# Swapping residues on a nanobody against a ParA family protein

The target, a ParA family protein from Bradyrhizobium: MHVLALVTQKGGSGKSTLAVGIAVAAMGNGERVAIVEADPQGTISKWKERRGHPYPRVVRISDPAEIEVALVSLEAEGIWLTVIDTAATNNALAVIAIARGDLCLIPVRPSLADIEAAIPTLIAIRRLNRRFAFVL

The starting nanobody, numbered sequentially along its chain: EVQLAESGGGLVEPGGSLRLSCAASGRTSSIETMGWGRQAPGKQRELVATINRKGTPGYVDSVKGRFTISRDNAKNTVYLQMNSLKPEDTAVYYCNALIPDDPYTYSISWGQGTQVTVSS

Here is the predicted structure of the unmutated complex.
Amino acid sequence: MHVLALVTQKGGSGKSTLAVGIAVAAMGNGERVAIVEADPQGTISKWKERRGHPYPRVVRISDPAEIEVALVSLEAEGIWLTVIDTAATNNALAVIAIARGDLCLIPVRPSLADIEAAIPTLIAIRRLNRRFAFVL
Amino acid sequence: EVQLAESGGGLVEPGGSLRLSCAASGRTSSIETMGWGRQAPGKQRELVATINRKGTPGYVDSVKGRFTISRDNAKNTVYLQMNSLKPEDTAVYYCNALIPDDPYTYSISWGQGTQVTVSS
Repeated sequence: MHVLALVTQKGGSGKSTLAVGIAVAAMGNGERVAIVEADPQGTISKWKERRGHPYPRVVRISDPAEIEVALVSLEAEGIWLTVIDTAATNNALAVIAIARGDLCLIPVRPSLADIEAAIPTLIAIRRLNRRFAFVL
Repeated sequence: EVQLAESGGGLVEPGGSLRLSCAASGRTSSIETMGWGRQAPGKQRELVATINRKGTPGYVDSVKGRFTISRDNAKNTVYLQMNSLKPEDTAVYYCNALIPDDPYTYSISWGQGTQVTVSS
């Protein structure tokens, strides 16, 4: 199972919209996809309620131990890709999401100030020996 | 709507064995995955083992070969057989279940926990 972690220090960067877009696009190859929603706002869960489809599977979590429970359960179900959408303000969940991500995506605006503000997140990703990409 | 009740914890010597049980009640027909986590004093709660409705188990590396998870779907009960216990296994053990919040969204429910103490 592939794991994609969305990691940002800023709210309102379109992170949840990106998570949904990636998950739906990945399903186009006939693969099963899931989203792990760590954000307490529940934006993805509200979207999923309106969608009315079994996939992407959405699992809501509220503590760091629940990330691992979700990932093991989803792999056993035959999920090919899981997207982890973290809360911008929860460093414990972000650290675990980075550690479990095969790739970390960092949504940023195309500005020097926003890219510089992402440097602490990038340092954490590099210390955990994870691959990353910025998304505009 | 799902309630989890753990039992079987206790005090045991190193190298000993315990069997934990967790009975689920309420809307149990919707439970796809059950499992166990544990929390040692001053540490984060961690995953131990999971089992899906088909009986497929999963384990963390630290308990592989020592712990066995099993499930009785007719009784809505999950078991954790813990062998070759070490002092490092001392923790509160929590049952968990992946449950639907609505038709297509899931969350994780936890029991109240049972204490396991491994000491000489």

All structures and binding effects here were computed, and it would take experiments to confirm them.

1. G58Y was computed to be favorable. Gly58, in the binder's CDR2, had made no lasting contact, whereas tyrosine reached Val72 on a target helix. Covering that nonpolar side chain with a ring probably explained the gain, and this became the best design so far.

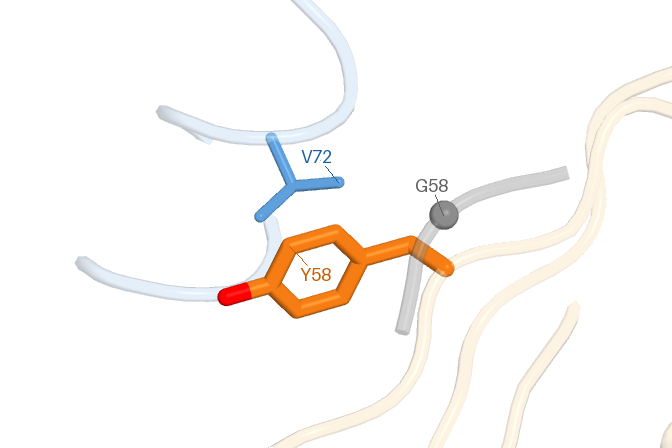
G58Y beside target Val72, with the old side chain in gray, the new one in orange and the target in blue. Dashes in these pictures mark polar contacts in a single prediction; the discussion ignores those that don't recur across predictions.

2. D102E and I108V, both in CDR3, left predicted affinity about level and were not kept. The longer glutamate brought its negative charge near the target's Glu49, which aspartate had only grazed. Valine, one carbon smaller than isoleucine, still rested against target Glu66 and Val69.

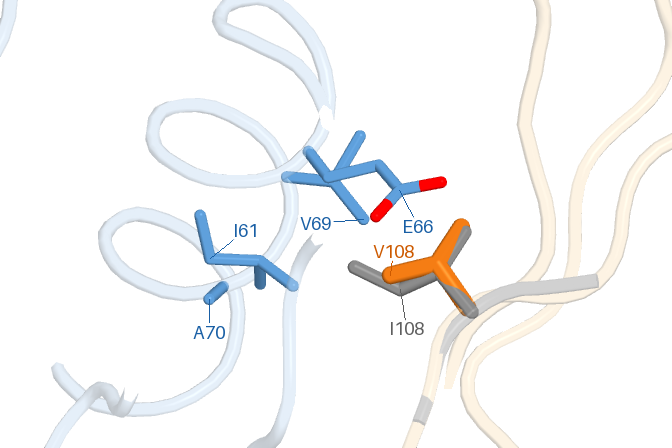
I108V with target Glu66 and Val69.

3. With I108W, predicted affinity decreased sharply. Tryptophan kept isoleucine's contacts and added target Ala70, but the framework's Arg45 lost touch with target Ala65, while binder Leu47 and Thr50 picked up target Val69. The bulky ring may have shifted the nanobody along the helix. The swap was dropped.

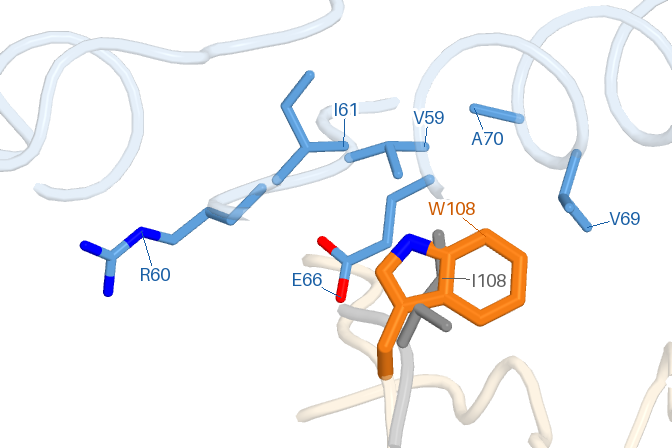
I108W among target Glu66, Val69 and Ala70.

4. Pairing D101Y with Y104F was computed to be roughly neutral, and neither stayed. The new Tyr101 leaned on and hydrogen-bonded to target Arg60, which aspartate had scarcely reached. Phe104 covered target Lys48, Gly52, His53 and Pro54 as tyrosine had, trading a hydrogen bond to Gly52's backbone for one from its own backbone to Lys48.

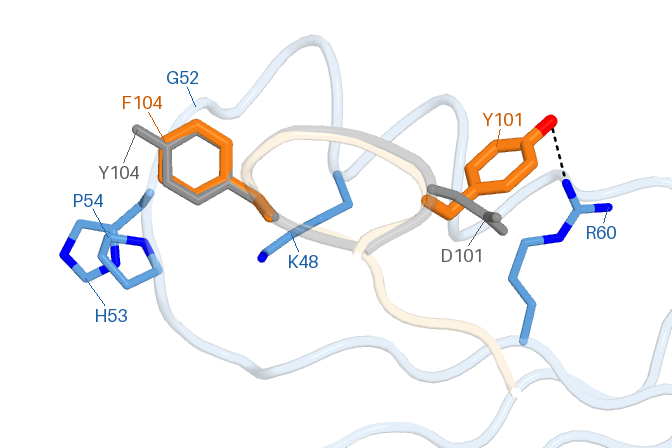
Y104F and D101Y with target Lys48, Gly52, His53, Pro54 and Arg60.

5. Y106L was expected neither to help nor to hurt, so tyrosine remained. This CDR3 residue lay along a target strand, making backbone-to-backbone hydrogen bonds with Val58 and Arg60. Leucine gave up contact with target Arg57 but kept Val59 and both backbone partners, suggesting that the main chain mattered more than the ring.

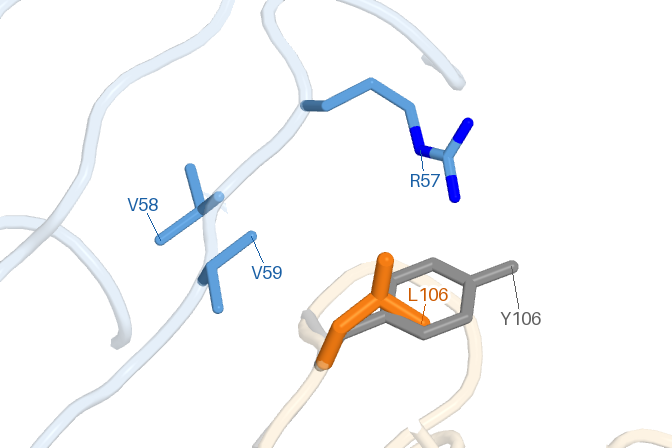
Y106L along target Arg57, Val58 and Val59.

6. Predicted affinity hardly moved with T33Y and Y104E, and both were set aside. In CDR1, Thr33 had touched and hydrogen-bonded to target Ser73. Tyrosine instead bonded to the target backbone at Ser73 and Glu77 and lay against Ser73 and Ala76. Of the old ring's target partners, Glu104 kept only Lys48, so a gain and a loss may have canceled.

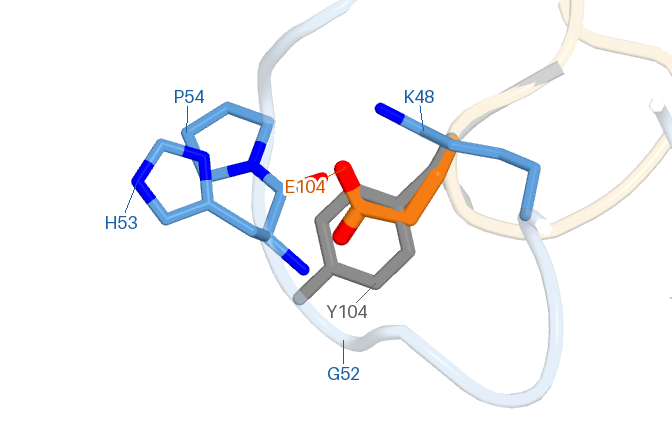
Y104E near target Lys48, Gly52, His53 and Pro54.

7. Y106W made no real difference to predicted affinity and was not adopted. Like tyrosine, tryptophan lay over target Arg57 and Val59 and preserved the backbone pairing. Its larger ring found no new partner.

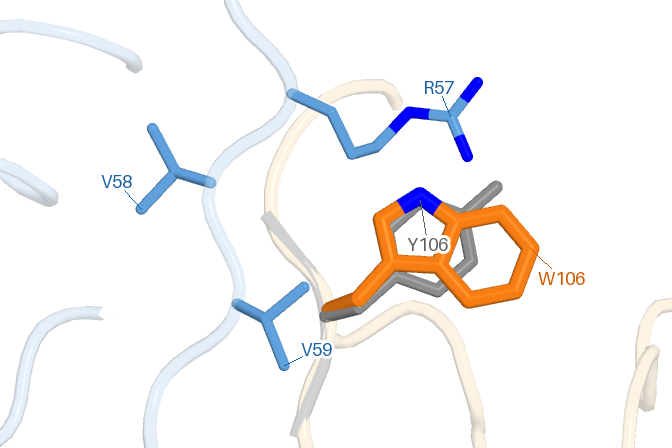
Y106W along target Arg57, Val58 and Val59.

8. The CDR3 trio L98W, D101L and Y106I was computed to be unfavorable and was discarded. Where Leu98 had brushed target Val59 and Ser73, tryptophan pressed against both, plus Ala70 and Leu74. Leu101 stayed at the fringe of target Arg60, and Ile106 kept the strand pairing but lost target Val59. Binder Thr33 also lost its hydrogen bond. Crowding by tryptophan was plausible, though no single swap could be blamed.

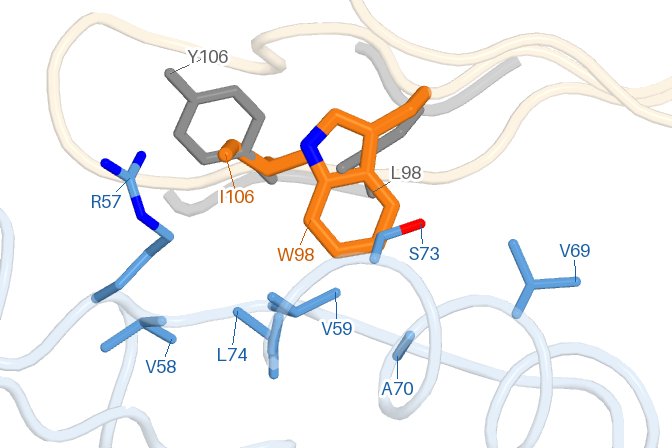
Y106I and L98W with target Arg57, Val59, Ala70, Ser73 and Leu74.

9. T50R with I108T was expected to hurt badly, and neither was retained. In CDR2, Arg50 lay against target Val72 and hydrogen-bonded to its backbone, where threonine had made only a glancing contact. Thr108 kept target Glu66 but lost Val69, and binder Thr33's bond disappeared again. A polar residue may have suited the nonpolar Val69 poorly, although the bulky arginine could also have been responsible.

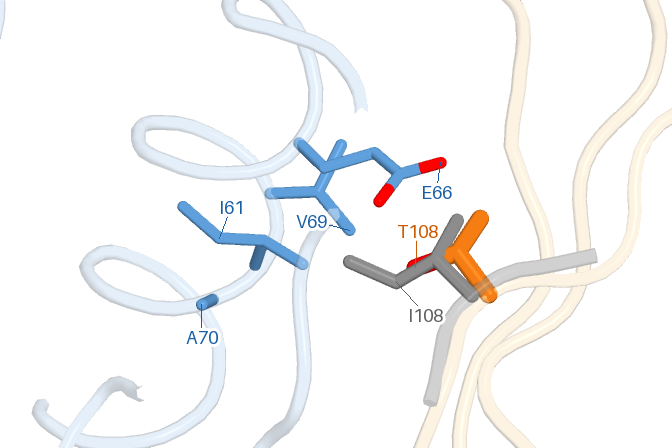
I108T with target Glu66 and Val69.

10. Y104L plus Y106F left predicted affinity essentially unchanged, and both tyrosines stayed. Leu104 reached only Lys48 and Gly52 on the target and made no hydrogen bond there. Phe106 reproduced all of tyrosine's contacts, suggesting that the hydroxyl added little at that position.

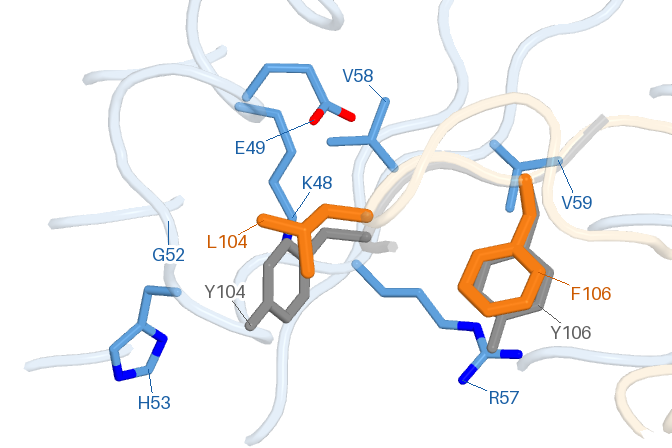
Y104L and Y106F with target Lys48, Gly52, Arg57 and Val59.

11. T33D and Y106H together were computed to be about neutral and were passed over. Asp33 kept the hydrogen bond to target Ser73 without threonine's packing, and binder Glu32 formed a salt bridge with target Arg57. His106 lost tyrosine's side-chain contacts, yet the backbone pairing held once more.

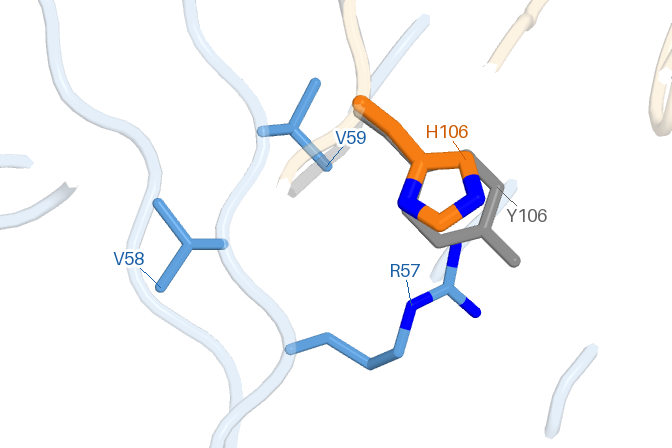
Y106H along target Arg57, Val58 and Val59.

12. After N96Y and I108L, predicted affinity decreased steeply, and the pair was rejected. Tyr96, at the base of CDR3, settled on target Val69, which asparagine had hardly met. Leu108 had the same partners as isoleucine. However, binder Arg45 lost both its salt bridge to target Asp63 and its contact with Ala65, and Thr33 lost its hydrogen bond. Either swap might have pushed the framework out of position.

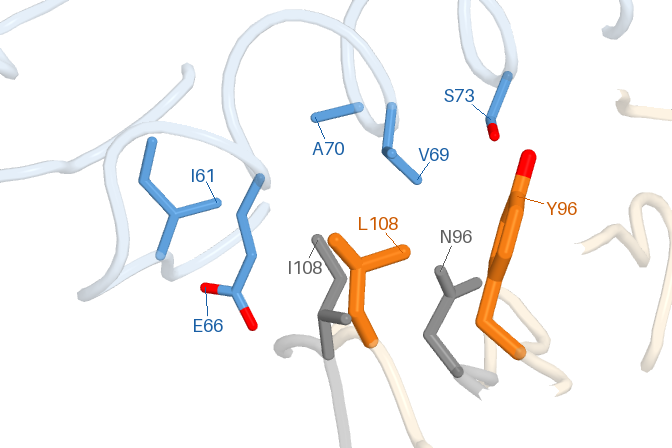
I108L and N96Y around target Glu66, Val69 and Ser73.

13. Predicted affinity increased with T33S and T105I, giving a new best design so far. Ser33 kept the hydrogen bond to target Ser73 but shed threonine's packing. In CDR3, Thr105 had touched target Val58 and Arg60, and isoleucine extended that reach to Ser45 and Lys48 on a helix. Nonpolar bulk between helix and strand seemed the likelier source of the gain, though neither swap was tested alone. Binder Glu32 now sat near the like-charged target Glu77.

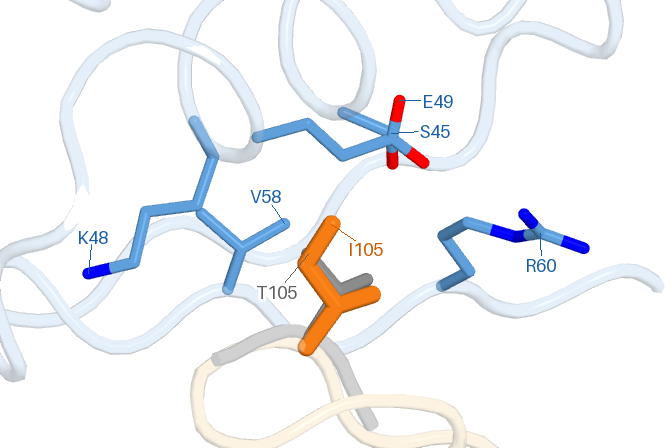
T105I among target Ser45, Lys48, Val58 and Arg60.

14. On its own, I108V was expected to have little effect and was not carried forward. Valine again matched isoleucine's contacts with target Glu66 and Val69. Binder Ser33 lost its bond to target Ser73 at no evident cost.

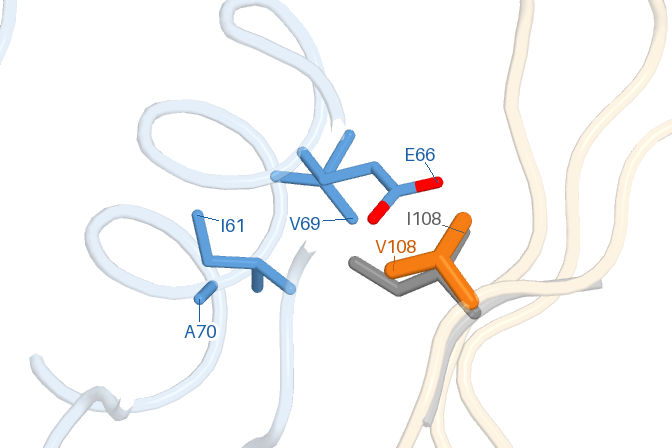
I108V with target Glu66 and Val69.

15. Combining P103G, Y104G and I108V was computed to be favorable, and all three entered the best design so far. Gly103 skimmed target Glu49, where proline had made no stable contact. Gly104 gave up tyrosine's packing on target Lys48, Gly52 and His53, only grazing Lys48 and Val58, while Val108 kept its usual partners. Since I108V alone had been neutral, the glycines probably contributed, perhaps by letting CDR3 relax. The contacts did not explain the gain: binder Asp101 neared the like-charged target Glu49, Ile105 lost target Arg60, and Ser33 lost its hydrogen bond.

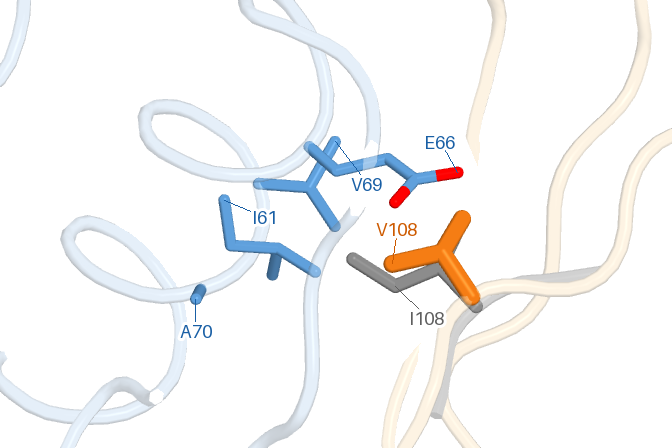
I108V next to target Glu66, Val69 and Ala70.

16. Y58A produced no clear change in predicted affinity, and tyrosine was retained. Alanine only just reached target Val72, but binder Thr50 now rested against it. That neighbor may have compensated, so covering Val72 seemed to matter more than having a ring at position 58.

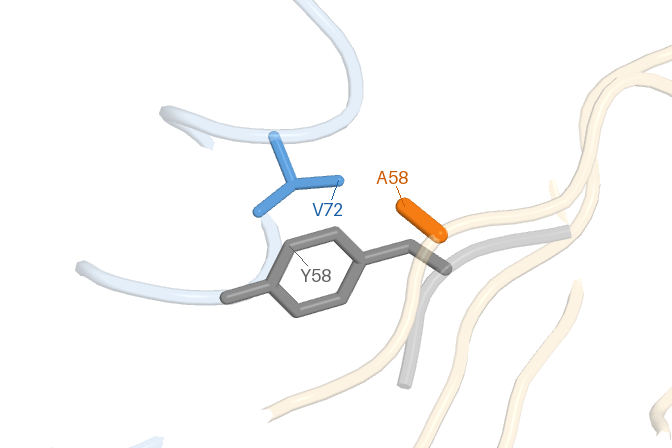
Y58A beside target Val72.

17. E32W, S33T and I105L were together expected to hurt and were left out. In CDR1, Trp32 removed glutamate's like-charge pairing with target Glu77 and lay against Leu74 and Glu77. Thr33 restored packing and hydrogen bonding to target Ser73. Leu105 touched target Ser45, Lys48, Glu49 and Val58, just as isoleucine had. These contacts offered no clear reason for the decline.

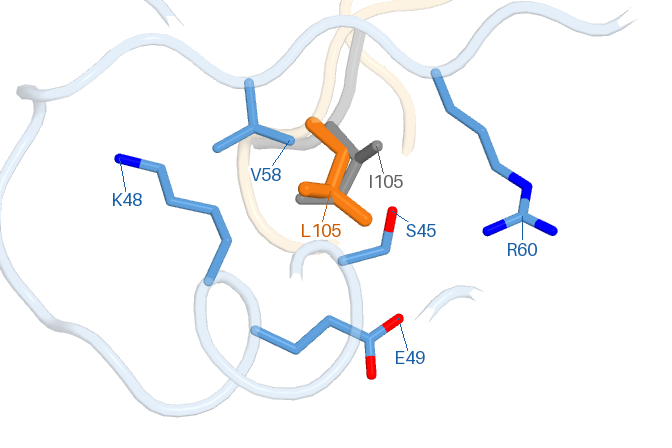
I105L among target Ser45, Lys48, Glu49 and Val58.

The best design overall came from step 15 and carried T33S, G58Y, P103G, Y104G, T105I and I108V. Its modelled interface was confident, and it was computed to be far more favorable than the start.

Its sequence: EVQLAESGGGLVEPGGSLRLSCAASGRTSSIESMGWGRQAPGKQRELVATINRKGTPYYVDSVKGRFTISRDNAKNTVYLQMNSLKPEDTAVYYCNALIPDDGGIYSVSWGQGTQVTVSS

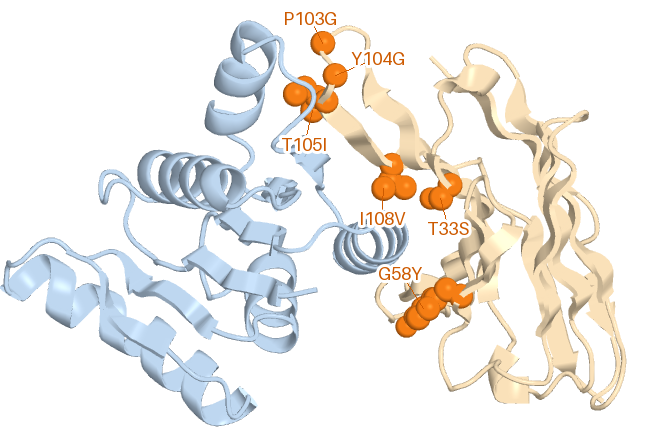
The final complex, with the target in pale blue, the binder in pale orange and side chains that differ from the start as orange spheres.

For this target, the predictions favored a CDR3 whose backbone at position 106 paired with the target strand at Val58 and Arg60, with wide freedom in that side chain. They favored isoleucine at binder position 105, between strand and helix, and glycines at 103 and 104, though these arrived with other swaps. Binder position 108 suited isoleucine or valine, both compact, branched and nonpolar, against target Glu66 and Val69. Target Val72 was best covered by a binder side chain such as Tyr58. The framework completed the interface, with Arg45 forming a salt bridge to target Asp63, Leu47 resting on Glu68 and Trp110 hydrogen-bonding to Glu66.

The clearest thing to avoid was tryptophan at binder position 108. Threonine or leucine there, and larger residues at 50, 96 or 98, were also suspect, but were tried only in combinations. Extra contacts along the target's Val69 helix did not ensure higher predicted affinity, especially when the binder's Arg45 lost its hold.